# A helical minibinder against a Sulfuricellaceae DUF3617 protein

A lone tryptophan stood out in the binding site of this DUF3617 domain-containing protein from Sulfuricellaceae, amid methionine-rich strands and their flanking loops. All structures and outcomes described here came from computation, and none was measured in the laboratory.

Target sequence: MKKLLLLPALFAVSQAYAEPNMQDGMWEITSKTEIQGLPPGSMPPNMTHTMKQCMTKQEAVPREQVKNPNCKMINTKVDGNTVTWNMQCRNPDGTVDSSGRITYSGTTFSGESRVNSTGGGMKMNMVQKMSGRRIGDCKK

Starting binder: DDDDDDDDDDDDVIITVIIIFLKMMLKVLKKLPKQGPGLNRIFLKIQIQQVKKLLKQYKKEKKKRKQ

Backbone model:
């Protein structure tokens, strides 16, 4: 009699893949944009935008590699419900830093994105503050 | 209803600087790869649309001052 005792590898099955707490669905997203470095009093009054977007959990996590050879991801982290990223682009005419942070809370999120660029004697900064709420199921 | 250029010199410089700044911002935004979470791609699209809207508004304002 040959009895082969195989240890079950059940601990390999317990690897959870759920990262941020974000529900699939239709999301209402509000973005307020601020452009820094403009002359005083030159900012337009209406830099808020609201839109609806069908979102999935896959869109809550960082996407794949950078395809632009002049750009690289420096810091990308998923820490529970908070996703952070930083990217640097170096071009002959200047440097661009893009960064952001988003925190998910099931049916809501809040976050901030920044773009900082220097080059040609010019410095440009853009800040986008973001929030969202799930408003229902996606519709076709 | 009189649009004079004499008092507009400082305003013309400011509008022109804003237009140049927004054109450079648009170039920067269009060069950014769609990295980070999928929401960052959506936010980048919104940023580009907003800069395009602003640029159109300031170009229209500049043309009105040159009539």
């Amino acid at each position: 009699m040959k009895k082969l005792l195989l240890l079950p590898a059940l601990f390999a099955v317990s690897q959870a893949y759920a990262e941020p707490n974000m529900q699939d669905g239709m999301w209402e997203i509000t973005s307020k944009t601020e452009i820094q470095g403009l002359p005083p009093g030159s900012m337009p009054p209406n830099m808020t935008h609201t839109m609806k977007q069908c979102m999935t959990k896959q869109e809550a996590v960082p996407r794949e590699q950078v395809k632009n050879p002049n750009c690289k991801m420096i810091n990308t982290k998923v820490d529970g419900n908070t996703v952070t990223w930083n990217m640097q682009c170096r071009n002959p005419d200047g440097t661009v830093d893009s960064s952001g942070r988003i925190t998910y809370s099931g049916t809501t999120f809040s976050g901030e994105s920044r773009v900082n660029s220097t080059g040609g004697g010019m410095k440009m900064n853009m800040v986008q503050k973001m929030s969202g709420r799930r408003i229902g199921d996606c519709k076709k | 209803d009189d649009d004079d250029d004499d008092d507009d010199d400082d305003d013309d410089v400011i509008i022109t600087v804003i237009i140049i700044f927004l054109k450079m911002m648009l170039k920067v935004l269009k060069k950014l790869p769609k990295q980070g979470p999928g929401l960052n791609r959506i936010f980048l699209k919104i940023q580009i649309q907003q800069v395009k809207k602003l640029l159109k508004q300031y170009k229209k304002e500049k043309k009105k001052r040159k009539q």

The 67-residue binder laid two helices across the strands, with the connecting loop beside that tryptophan, the target's Trp85. Each design was made from the running best and compared with it, and only improvements were carried forward.

## The connecting loop and its flanks

The first design changed Leu29 to Val in the first helix and Gly36 to Val in the loop, and was predicted to diminish binding. Leu29 had rested on target Met126, while Gly36 had grazed target Arg63. The variant could not be placed reliably, so its contacts offered no explanation, and neither mutation could be blamed alone.

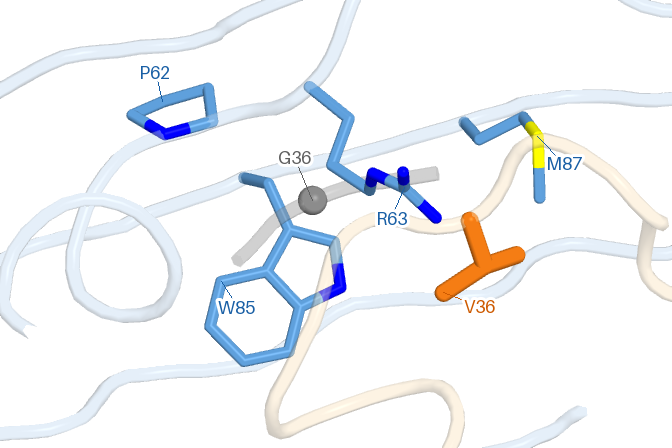
Gly36 to Val, overlaid on the earlier pose, with the old residue gray, the new one orange and target Pro62, Arg63, Trp85 and Met87 blue. These views use one predicted model apiece and draw its polar contacts as dashes; the text follows the consensus of the predictions, so the two can differ.

Pro37 to Ser in the loop, with Leu39 to Ile at the start of the second helix, was predicted to boost binding. Proline had leaned on target Trp85, whereas serine only brushed target Arg63. Ile39 kept the target's Met55, Ile102 and Phe109, exchanged Tyr104 for Pro62 and Trp85, and formed a backbone hydrogen bond with Glu59. A freer loop or a better-fitting branched side chain may have helped, and both mutations entered the running best.

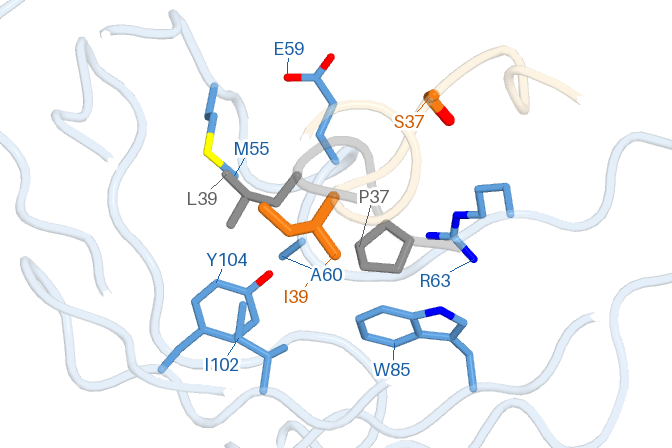
Pro37 to Ser and Leu39 to Ile, near target Met55, Glu59, Arg63, Trp85 and Ile102.

With Gly36 to Thr, the design was more likely to bind, by the model, and became the running best. Glycine had made only glancing contact with target Gln65. Threonine hydrogen-bonded to the backbone of target Arg63 and packed against target Met87. Its hydroxyl and methyl groups probably suited this boundary between exposed backbone and nonpolar strand.

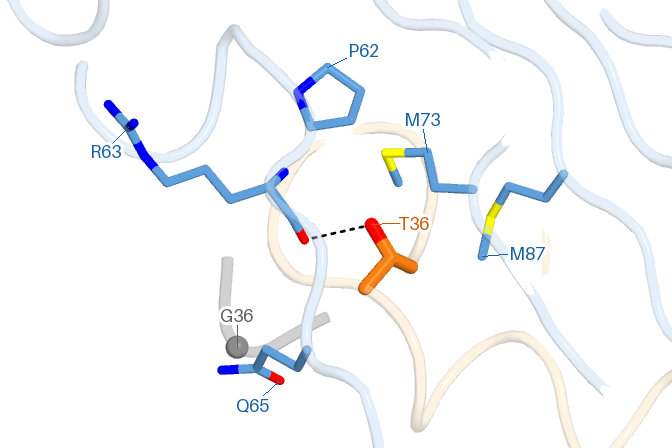
Gly36 to Thr, overlaid on the new pose, near target Arg63, Gln65 and Met87.

## The acidic tail and the helical faces

Asp3 to Gly, in the binder's acidic tail, left predicted binding about the same and was not kept. Neither residue made lasting contact with the target, so this charge probably contributed little to the interface.

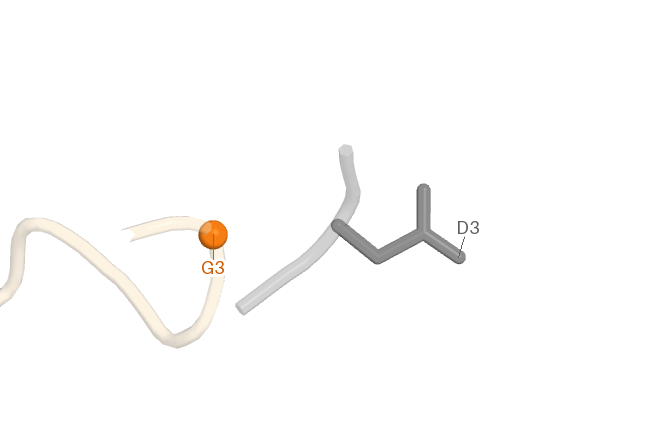
Asp3 to Gly, overlaid on the new pose, with no target residue close enough to draw.

A design combining Phe21 to Lys in the first helix and Tyr58 to Lys in the second was about as likely to bind, by the model. Phe21 had covered several target residues between Ser117 and Met124. Lys21 retained the target's Met122 and Met124, reached Leu38 and hydrogen-bonded to the Gly37 backbone. Binder position 58 traded packing on target Leu38 for a hydrogen bond to the backbone of target Ser42. The new polar contacts may have offset the lost aromatic packing.

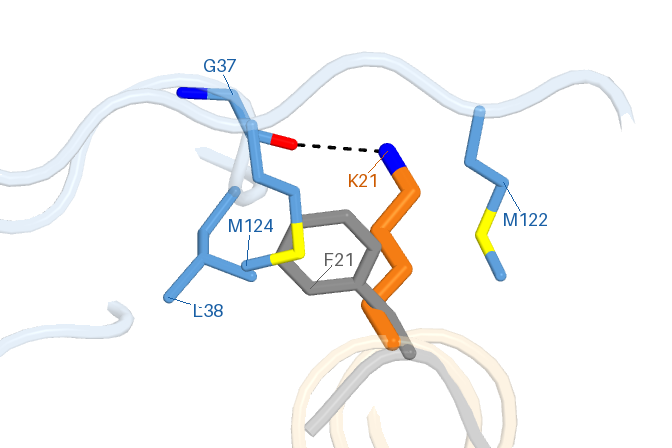
Phe21 to Lys, overlaid on the new pose, beside target Gly37, Leu38, Met122 and Met124.

Changing Lys31 to Arg, late in the first helix, was predicted to diminish binding. Both residues hydrogen-bonded to target Asn91, but only lysine also lay against target Cys71. With the charge unchanged, arginine's broader tip may have been the poorer fit.

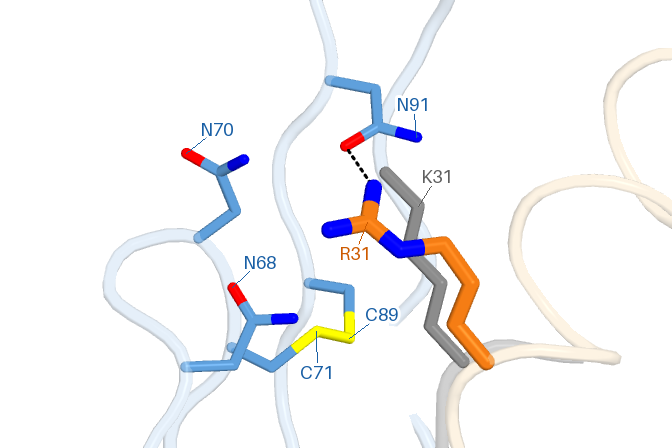
Lys31 to Arg, with target Asn68, Cys71, Cys89 and Asn91.

By the model, Phe21 to Thr together with Val28 to Phe, both in the first helix, made the design less likely to bind. Thr21 held only target Met122 and Met124 from the ring's wider footprint. Phe28 stayed on the target's Val96 but left Cys89 and Asn91 for Asp93 and Gly94. Either lost coverage or added bulk could have been responsible.

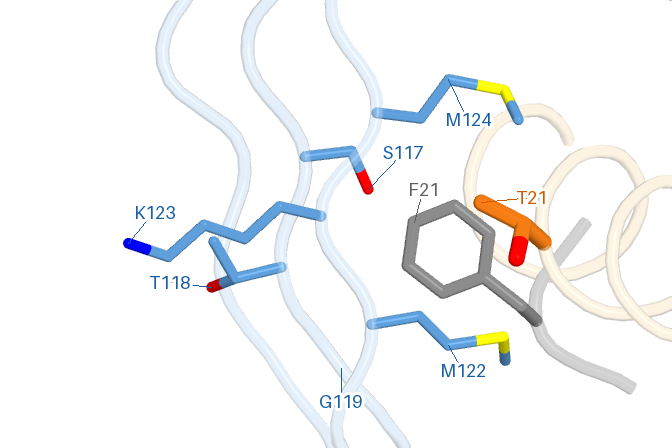
Phe21 to Thr, near target Ser117, Thr118, Met122 and Met124.

Gln35 to Asn, at the end of the first helix, was predicted to diminish binding. Asparagine preserved glutamine's contacts with target Gln65, Asn68 and Cys71, and even added hydrogen bonds to their backbone. The local contacts therefore did not explain the result, although binder Phe21 and Met24 lost some packing farther away.

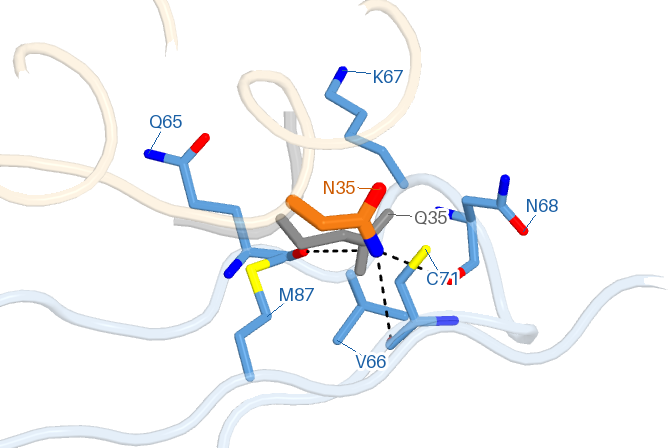
Gln35 to Asn, among target Gln65, Asn68, Cys71 and Met87.

## The central strands and their edges

Pairing Ile39 to Leu with Leu54 to Trp in the second helix gave a design less likely to bind, by the model. Leu39 gave up target Pro62 and gained target Ile102 and Tyr104. Leu54 had met the target's Ile35, Met43 and Met124. Tryptophan kept the first and turned toward target Thr33, Pro44, Asn46 and Met47. The large ring may have shifted the helices, but its effect could not be separated from the reversion at position 39.

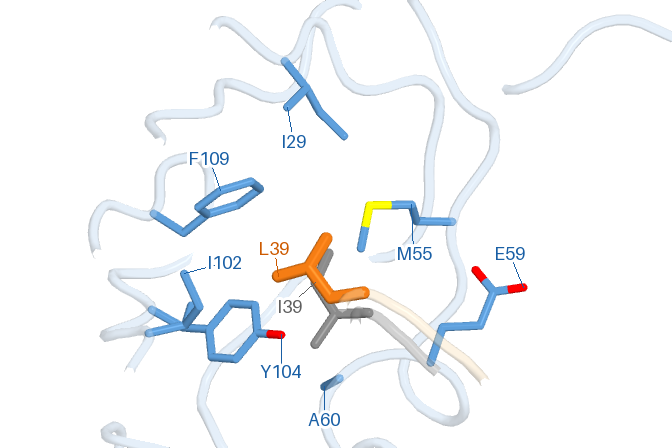
Ile39 to Leu, surrounded by target Met55, Glu59, Ile102, Tyr104 and Phe109.

Predicted binding held roughly steady after Gln47 to Met, midway along the second helix. Methionine packed against the target's Val115, Met126 and Gln128 as glutamine had, but lost the hydrogen bonds to Ser113 and Gln128. Those bonds apparently brought little net benefit, perhaps because burying an amide also strips away its water.

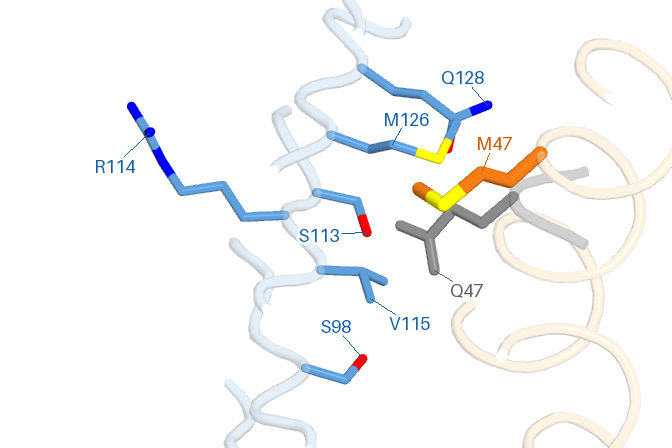
Gln47 to Met, facing target Ser113, Val115, Met126 and Gln128.

In the connecting loop, Thr36 to Ile was predicted to diminish binding. The hydrogen bond to target Arg63 and the packing on target Met87 both disappeared, and isoleucine merely skimmed the target's Arg63, Gln65 and Met73. Since both side chains branch at the beta carbon, threonine's advantage probably lay in its hydroxyl and smaller size.

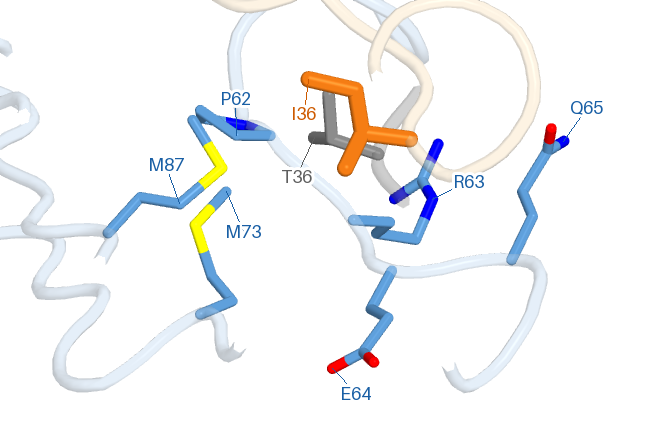
Thr36 to Ile, near target Arg63, Gln65, Met73 and Met87.

The design carrying Lys27 to Gln in the first helix was less likely to bind, by the model. Lysine had only lightly touched target Asn91 and Asp93, and glutamine found no stable partner. Lost attraction to the negative aspartate was a plausible cause, though such faint contacts were thin evidence.

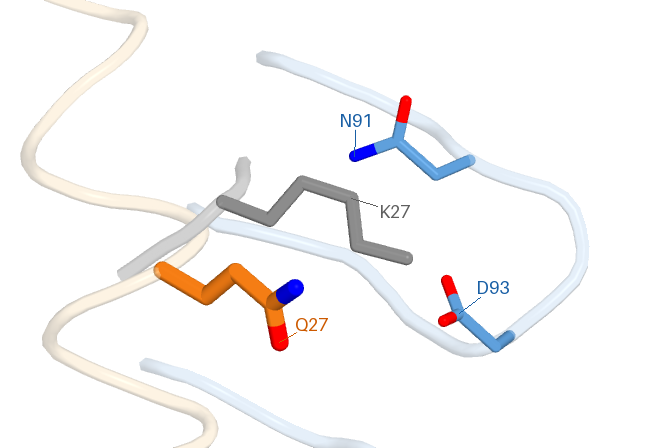
Lys27 to Gln, with target Asn91 and Asp93.

Mutating Ile42 to Leu, early in the second helix, was predicted to diminish binding. Isoleucine had spanned the target's Ile29, Met51, Gln53 and Met55, while leucine reached only Met51 and Gln53. The two residues are equal in size, which suggested that the position of the branch mattered.

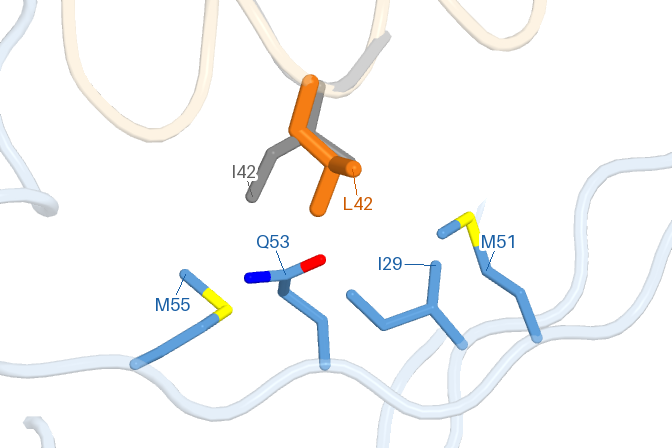
Ile42 to Leu, against target Ile29, Met51, Gln53 and Met55.

Leu32 to Phe in the first helix left the binder less likely to bind, by the model. The ring kept leucine's contacts with target Met87 and Cys89 and added target Cys71 and Val96. However, binder Phe21 came away from target Ser117, Thr118 and Gly119, so the extra bulk may have displaced the helix.

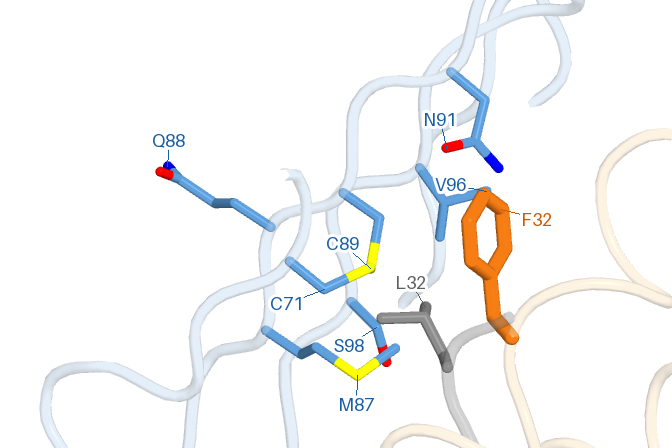
Leu32 to Phe, beside target Cys71, Met87, Cys89 and Val96.

Gln47 to Gly in the second helix was predicted to boost binding and joined the running best. Glutamine's hydrogen bonds and packing were lost, leaving only slight contact with target Met126 and Gln128. Elsewhere, binder Phe21 moved from target Ser117 and Thr118 to target Leu38, while binder Met24 and Met25 gained target Met122 and Ile35, respectively. Removing the side chain may have let the helices settle better, but methionine at this position had produced similar shifts without benefit, so the contacts did not fully explain the gain.

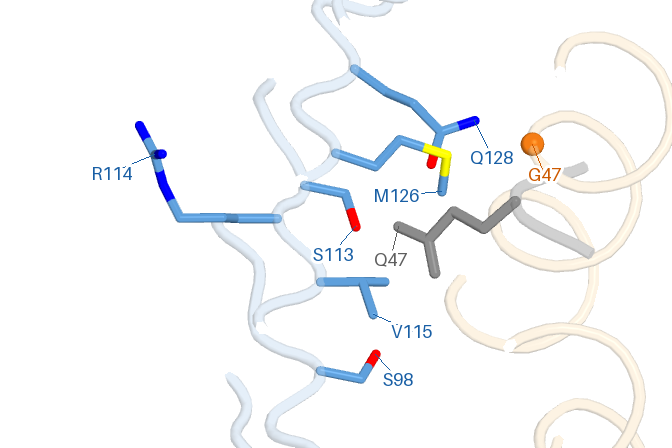
Gln47 to Gly, opposite target Ser113, Val115, Met126 and Gln128.

Ile42 to Thr made little difference to predicted binding and was not carried forward. Isoleucine had by then rested on target Gln53 and Met55, and threonine lost the methionine but added a hydrogen bond to the glutamine. That bond, or the beta branch that leucine lacked, may have compensated.

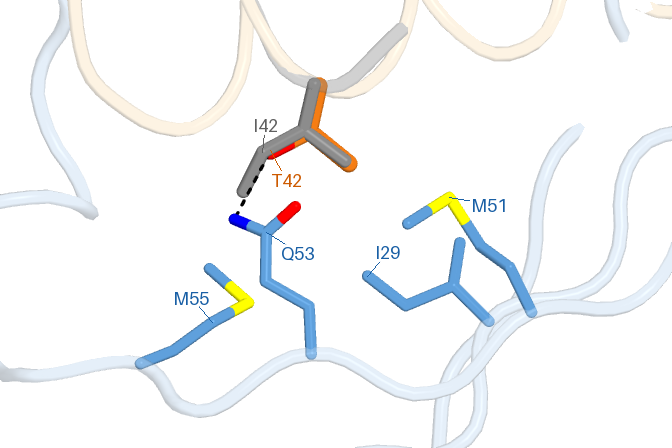
Ile42 to Thr, with target Ile29, Met51, Gln53 and Met55.

## The whole interface

The best design combined Gly36 to Thr, Pro37 to Ser, Leu39 to Ile and Gln47 to Gly. By the model, it was far more likely to bind than the starting binder, and its interface was predicted with confidence.

Final binder: DDDDDDDDDDDDVIITVIIIFLKMMLKVLKKLPKQTSGINRIFLKIGIQQVKKLLKQYKKEKKKRKQ

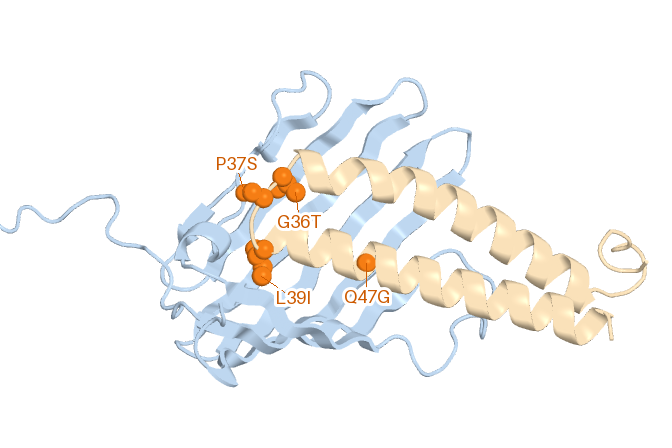
The final complex, with the target pale blue, the binder pale orange and the side chains that differ from the start as orange spheres.

The predictions favored a binder whose loop region hydrogen-bonded to the target backbone from Glu59 to Gln65. On the binder, this meant Gln35, a small hydroxyl-bearing Thr36, and Ser37 with Ile39, a pair whose gain was seen only jointly. Binder Ile39 and Asn40 met target Trp85.

On either side, the models favored nonpolar binder side chains over the target's methionines: Phe21, Met25, Val28, Leu29 and Leu32 in the first helix, and Phe43, Ile46 and Leu54 in the second. Support for Met25, Asn40, Phe43 and Ile46 came from contacts alone, and lysines at 21 and 58 were tolerated together. Binder position 42 accepted isoleucine or threonine, position 47 did best with glycine, and lysine was preferred at 27 and 31.

The predictions argued against a purely nonpolar branched residue at binder position 36, a shorter amide at 35, leucine at 42 and phenylalanine at 32. Large rings at 28 and 54 also looked unfavorable, although each was tried only alongside another mutation.